Interviewer: What is the target, and where does the binder sit?

Designer: It is an acyl-CoA thioesterase from Nostocales, or possibly one domain of it. A 72-residue minibinder pairs with an exposed target strand and covers the neighbouring sheet and loops. All structures here are predicted, and every binding verdict is computed from them rather than measured.

Interviewer: The target sequence is: MKKICLDLEIYTYQIDFVGHVNNSVYQQWMEIGRTKLLEAVGMPIHAIAERGFVPILVQTNITYKNPLYLGDRVRLDLWLSELRAASAILDFRFFNGDNTLVAEAQQKGLFIDRETKRPRRLQTEERELFSPYVVSEFSANSNRETARV

The starting binder is: SRAFLAMDFKRFELVTVSATLEKNEDDYWTYNQQNALIFYDDDGKIDRGVAFDEDGEIAFLENEDAVRAYLQ

The predicted pose of the binder on its target:
Amino acid sequence: MKKICLDLEIYTYQIDFVGHVNNSVYQQWMEIGRTKLLEAVGMPIHAIAERGFVPILVQTNITYKNPLYLGDRVRLDLWLSELRAASAILDFRFFNGDNTLVAEAQQKGLFIDRETKRPRRLQTEERELFSPYVVSEFSANSNRETARV
Amino acid sequence: SRAFLAMDFKRFELVTVSATLEKNEDDYWTYNQQNALIFYDDDGKIDRGVAFDEDGEIAFLENEDAVRAYLQ
């Protein structure tokens, strides 16, 4: 199973008045991760509509375990924990520079047909493009794909 | 970026149904957000929607009454 791995920077405008990275920043980081995943599977977000469907985000959960501060380095790992006929679940893990888990998250999305406005089943070819990033039970060899932001 | 501008967003809306920030049993703050996808007819009225049900399966909200009931 492959992962999308991002090295992220913390800037002053992302810090709240108590000195922690703002919650909204984590959501923006996850959006970057989803964009990179789509690029990696050959379905860049600016071209997905041409395939006749759009991915829509319907659920997000984030658990905050340790704070991030200005000067910290951030790494985001993400993959697909589940790929259903017309929906997917993404798992996210955020680490600081000491490789400490600072947050974990999950997002659930739907694939919607642009014409019918209904959930659209992924075609076999599309499922195969995502499959390297889907958790497989007892997969012994995960590959990592790294992108910088 | 022109691909994003080609989407007919006036035909649908992603609506936040709930957003909560709570401590879990391990004393960690957990943010949870649920959305529903709402479609509008040519007159701008609610037509139908798509969401997940309690079991995590895709649920069709077949008419305006179903959409409004789900959003309550």

Round one is Tyr28Asp, where the binder's tyrosine rests against target Thr63 and Lys65. Would it leave the design binding any differently?

Designer: No, essentially no differently in the prediction. Aspartate keeps both contacts and forms a salt bridge with Lys65, perhaps too exposed to water to gain much. Only improvements carry forward, so the start remains the best design so far.

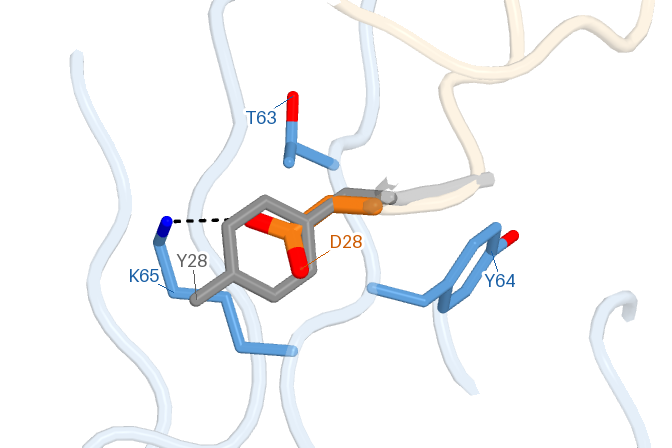
Tyr28Asp beside target Thr63, Tyr64 and Lys65, with the old side chain gray, the new one orange and target residues blue. Each close-up shows one of several predicted models, with close polar atoms joined by dashes; the text counts only contacts that most of the models share.

Interviewer: Binder Arg11 lies in a loop without lasting target contact. Following Arg11Lys, how does the design compare?

Designer: It is predicted to bind comparably. Lysine keeps the positive charge and likewise finds no regular partner.

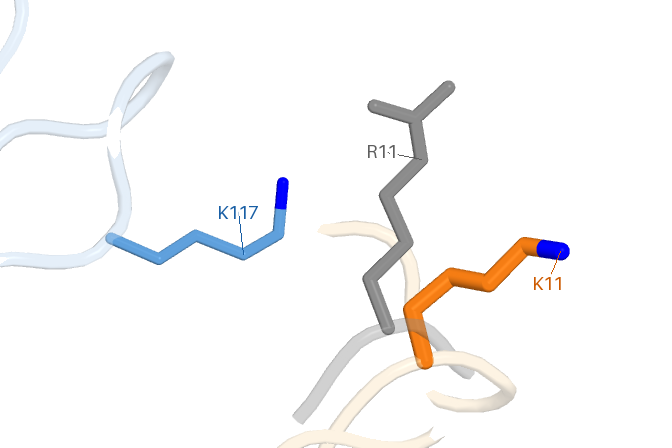
Arg11Lys, shown with target Lys117.

Interviewer: Phe52, on the binder's third strand, touches target Val58, Ser87, Lys108 and Leu110. How does Phe52Tyr look?

Designer: Unremarkable, with predicted binding unchanged. Tyrosine hydrogen-bonds to Ser87 and keeps the other contacts. Its hydroxyl may simply be exchanging a bond to water for one to the target.

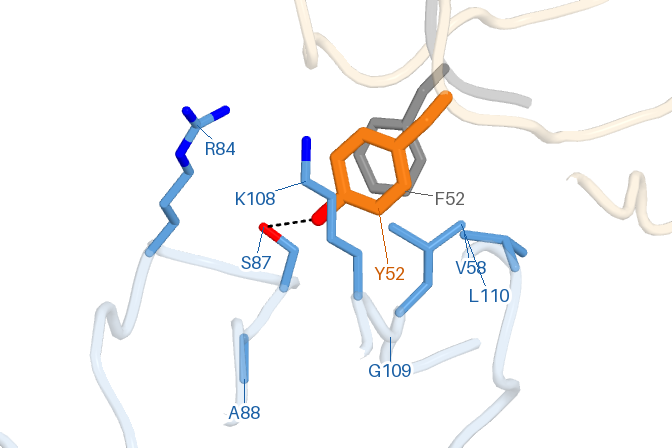
Phe52Tyr among target residues including Val58, Ser87, Lys108 and Leu110.

Interviewer: Tyr31, on the binder's second strand, lies against target Ile62 and pairs with its backbone. Is binding worse or better with Tyr31Trp?

Designer: Neither, as modelled. Both interactions persist, and the larger ring picks up no further partner.

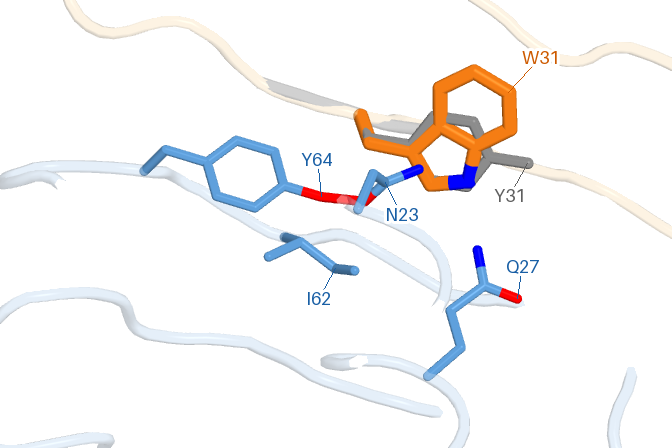
Tyr31Trp with target Asn23, Gln27, Ile62 and Tyr64.

Interviewer: Along that strand, binder Gln34 leans on target Gln59 and hydrogen-bonds to it. How would you rate Gln34Ser?

Designer: Most likely neutral, by the prediction. The short serine only grazes target Val58 and Gln59, which suggests the hydrogen bond is dispensable.

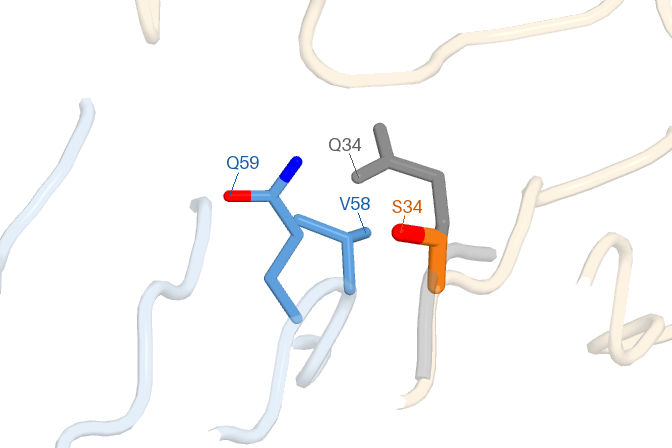
Gln34Ser beside target Val58 and Gln59.

Interviewer: Arg48, on the binder's third strand, sits near another positive charge, target Arg118. Characterise the outcome of Arg48Ala.

Designer: Unchanged predicted binding. Alanine removes the like-charge pairing but makes no lasting contact, and binder Met7 and Phe52 lose touch with target Val54 and Ser87, respectively. Relieving the repulsion seems insufficient here.

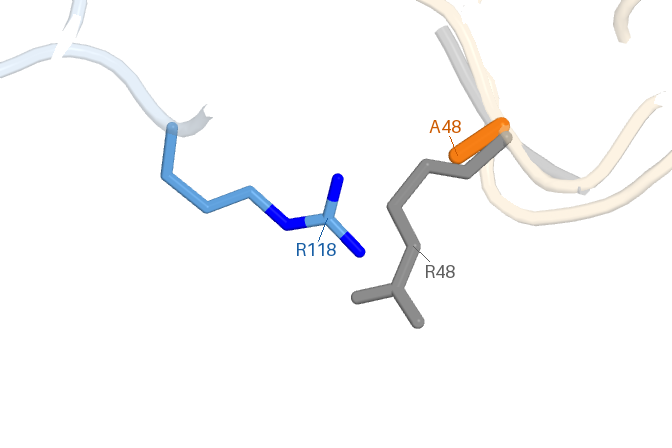
Arg48Ala with target Arg118.

Interviewer: Would Tyr28Phe, changing the ring that lies against target Thr63 and Lys65, make any difference?

Designer: Essentially none is predicted. Phenylalanine keeps both contacts, so the hydroxyl appears unnecessary.

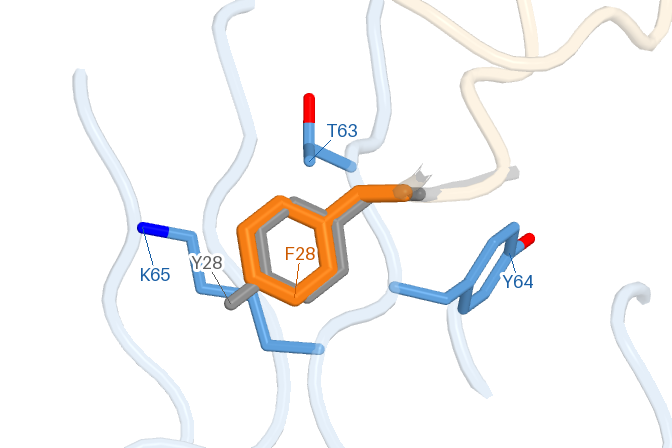
Tyr28Phe alongside target Thr63, Tyr64 and Lys65.

Interviewer: Phe4, in the binder's first helix, touches target Ile45. How does the design compare after Phe4Ile?

Designer: Its computed binding is comparable. Isoleucine has no persistent contact with the target, so that nonpolar touch probably contributes little in this design.

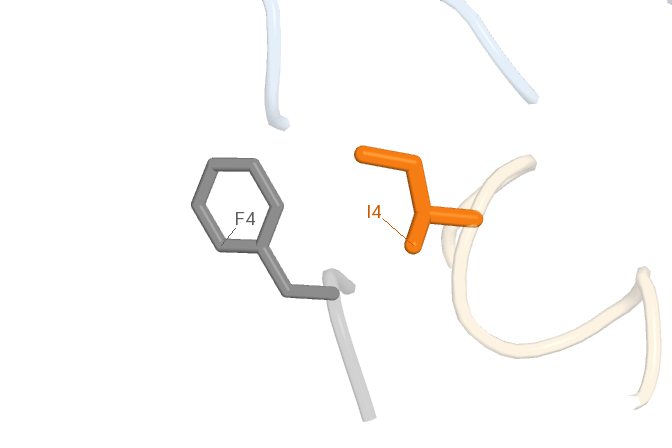
Phe4Ile, with the old binder laid onto the new pose and no target residue close enough to draw.

Interviewer: Phe39, on the binder's second strand, rests against target Lys117. How does Phe39Asn look?

Designer: Unremarkable, with no change in expected binding. Asparagine still reaches Lys117, so the contact apparently needs no aromatic ring.

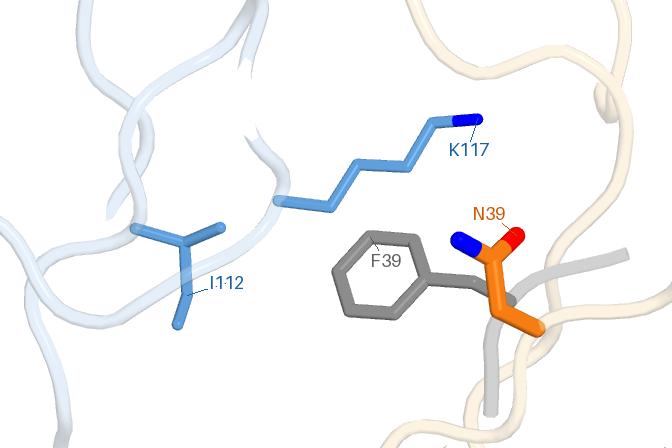
Phe39Asn with target Ile112 and Lys117.

Interviewer: Binder Gln33 pairs backbone to backbone with target Thr60. Is Gln33Asn worse or better?

Designer: Neither, in the prediction. The hydrogen bond survives, as makes sense when the side chain that shortens takes no part in it.

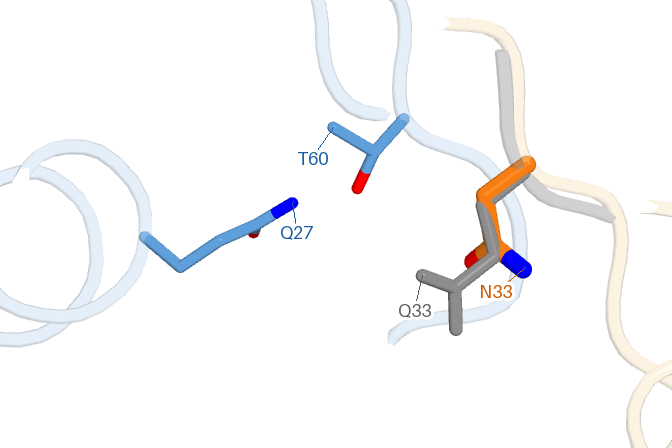
Gln33Asn with target Gln27 and Thr60.

Interviewer: Rate Phe52Leu, which replaces the ring touching target Val58, Ser87, Lys108 and Leu110.

Designer: Most likely beneficial: predicted binding improves, and this becomes the best design so far. Leucine sits against target Val58, Gln59 and Lys108. Binder Val50 now reaches target Ile112, and binder Gly56 gains a backbone hydrogen bond to target Lys108, while binder Gln34 loses its hold on Gln59. A smaller nonpolar side chain may let the surfaces settle together better than either aromatic ring does.

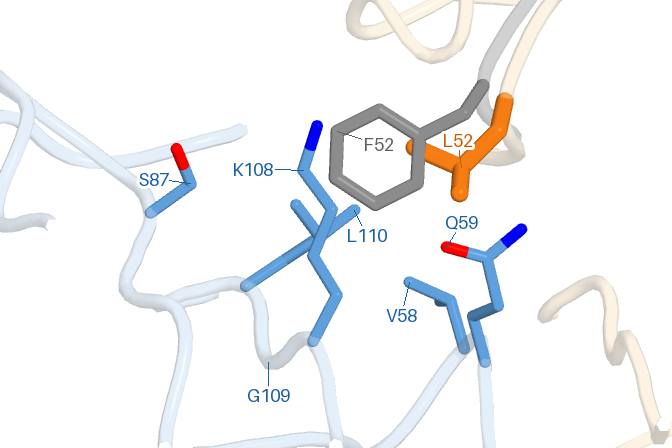
Phe52Leu among target residues including Val58, Gln59, Ser87, Lys108 and Leu110.

Interviewer: With Leu52 in place, binder Tyr28 still touches target Thr63 and Lys65. Characterise Tyr28Asp on this background.

Designer: Unchanged binding, as computed. Aspartate contacts Thr63 and again forms a salt bridge with Lys65, which seems worth about as much as the ring it replaces. Tyrosine stays.

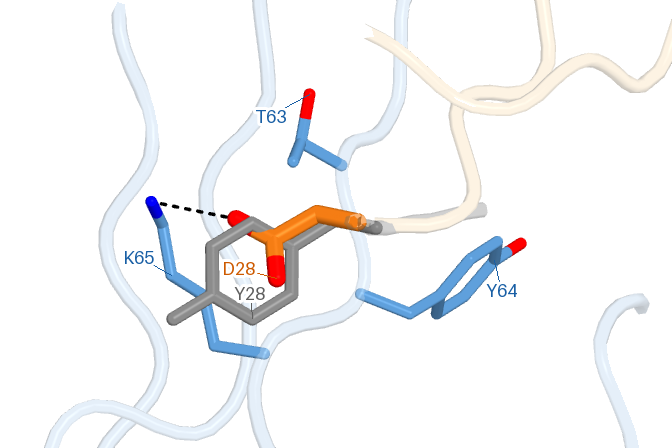
Tyr28Asp next to target Thr63, Tyr64 and Lys65.

Interviewer: Met7, in the binder's first helix, touches target Val54. Would Met7Val alter binding?

Designer: Not appreciably, in the prediction. Valine makes no sustained contact, and several contacts shift across the binder's sheet. Methionine's reach to Val54 appears to matter little.

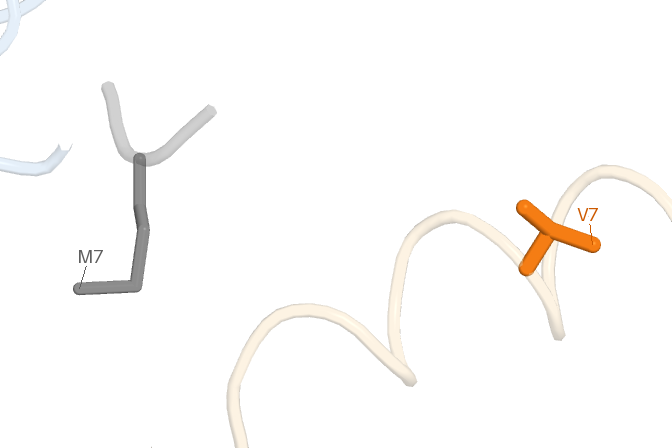
Met7Val, with the old binder overlaid on the new pose and no target residue near enough to show.

Interviewer: Binder Arg48 remains near the like charge of target Arg118. Following Arg48His, how does the binder compare with the best design so far?

Designer: It is predicted to bind better, so His48 is carried forward with Leu52. Histidine nestles against target Lys117 and hydrogen-bonds to its backbone, while binder Ile58 gains contact with target Ala86. Being mostly uncharged, histidine probably suits this positive loop. Alanine also removes the charge without a predicted gain, which points to the new contacts as the difference, although that comparison comes before Phe52Leu.

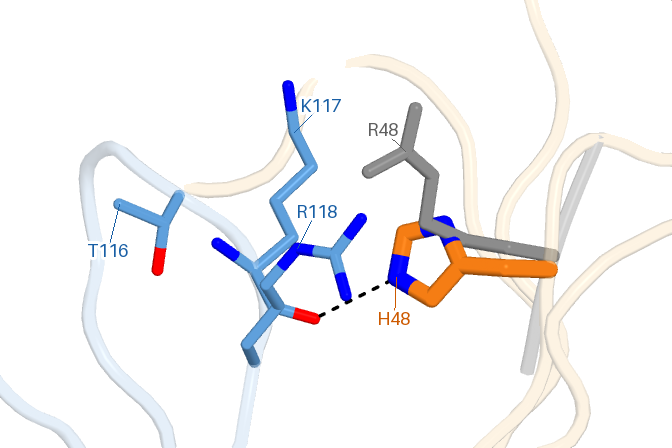
Arg48His beside target Thr116, Lys117 and Arg118.

Interviewer: Asp8, in the binder's first helix, lies against target Arg114. How does Asp8Phe look?

Designer: Promising: modelled binding improves, making this the best design so far. Phenylalanine trades Arg114 for target Ile48, Ala49 and Val54. Nearby, binder Phe4 gains contact with target Pro55, and binder Met7 with target Ile45, though binder Leu37 parts from target Ile112. The likely reason is that the ring shields a hydrophobic patch from water, a job poorly suited to charged aspartate.

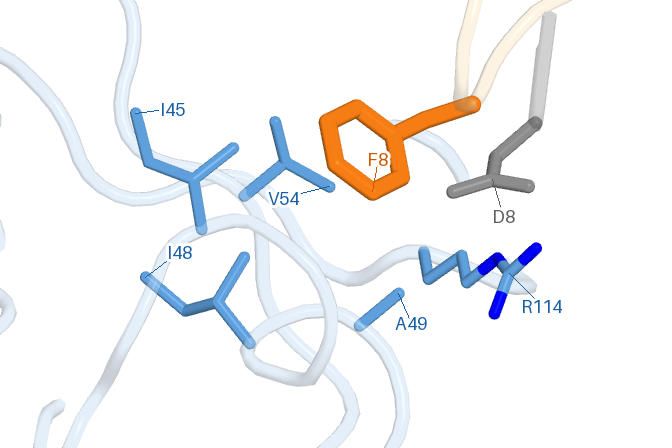
Asp8Phe with target Ile45, Ile48, Ala49, Val54 and Arg114.

Interviewer: Asn35, on the binder's second strand, touches target Val58 and pairs with its backbone. Is binding worse or better with Asn35Ile?

Designer: Neither, by the prediction. Isoleucine keeps both interactions, and its nonpolar bulk finds no additional partner.

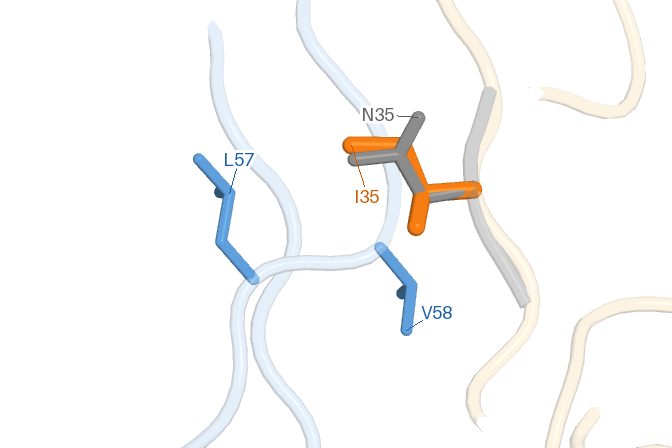
Asn35Ile beside target Leu57 and Val58.

Interviewer: Binder Gln34 now only brushes target Val58 and Gln59. How do you rate Gln34Thr?

Designer: Most likely neutral for predicted binding. Threonine restores a hydrogen bond to Gln59. Taken with the serine result, this suggests the bond counts for little either way.

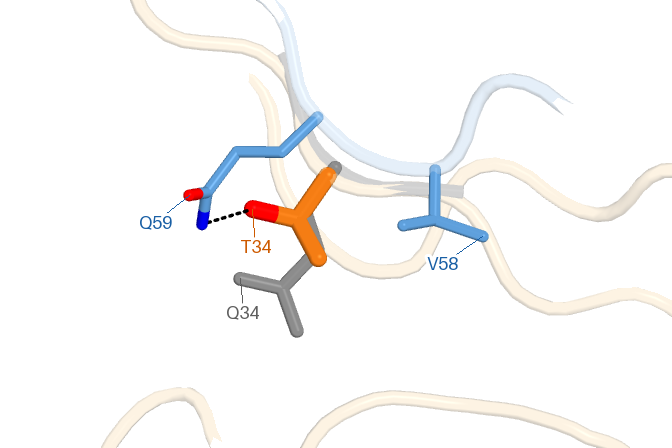
Gln34Thr alongside target Val58 and Gln59.

Interviewer: Ala19, on the binder's first strand, has no regular target partner. Characterise the outcome of Ala19Ser.

Designer: Unchanged computed binding. Serine has none either, so its hydroxyl presumably offers the interface nothing.

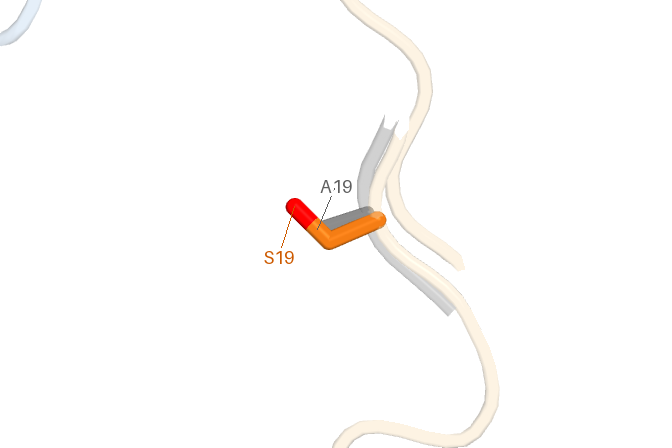
Ala19Ser, with no target residue close enough to draw.

Interviewer: Binder Tyr31 still rests on target Ile62 and pairs with its backbone. Would Tyr31Glu bind any differently?

Designer: No, essentially no differently, as modelled, so tyrosine stays. Glutamate keeps both interactions and adds a hydrogen bond to target Tyr64, while binder Met7 loses contact with target Ile45. Tyrosine, tryptophan and glutamate all serve, so the backbone pairing probably matters more than the side chain.

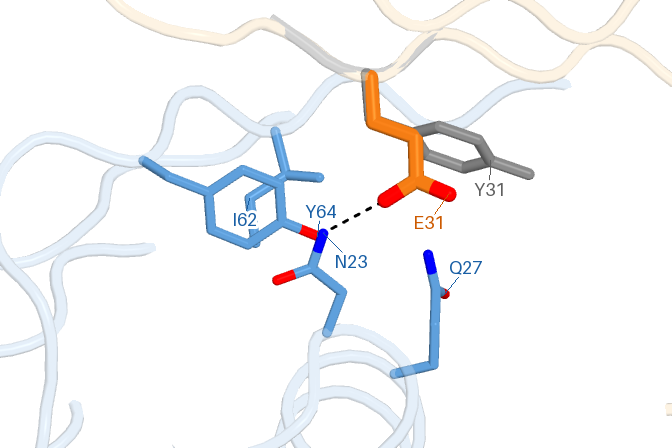
Tyr31Glu with target Asn23, Gln27, Ile62 and Tyr64.

Interviewer: Which design comes out best overall?

Designer: The one with Asp8Phe + Arg48His + Phe52Leu, whose predicted binding is far better than the start's and whose interface is modelled with confidence.

Its sequence is: SRAFLAMFFKRFELVTVSATLEKNEDDYWTYNQQNALIFYDDDGKIDHGVALDEDGEIAFLENEDAVRAYLQ

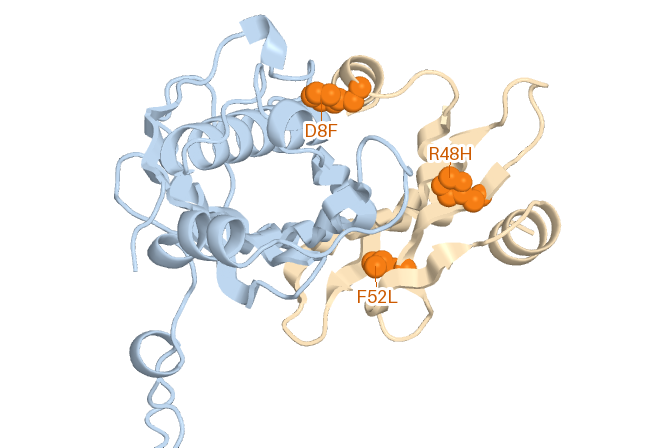
The whole final complex, with the target pale blue, the binder pale orange and side chains that differ from the start as orange spheres.

Interviewer: What does this target want from a binder?

Designer: The predictions favor a paired strand supported by nonpolar contacts. Binder Trp29, Tyr31, Gln33 and Asn35 form backbone hydrogen bonds with target Tyr64, Ile62, Thr60 and Val58, respectively. That binder strand tolerates every substitution tried on it.

Side-chain choice shows up at binder positions 8, 48 and 52. The predictions favor a large hydrophobic residue at 8, against target Ile48, Ala49 and Val54. At 48 they favor histidine, which can hydrogen-bond to the backbone of target Lys117, and at 52 leucine, beside target Val58 and Lys108. Binder Phe9, Val50, Ile58 and Phe60 add nonpolar contact, and binder Glu57 forms a salt bridge with target Arg84, though no round tests those positions.

The same predictions argue against aspartate by the hydrophobic patch, arginine facing the positive loop, and an aromatic ring at binder position 52. They also give little reason to chase extra hydrogen bonds or salt bridges along the paired strand, where those gained leave expected binding about the same.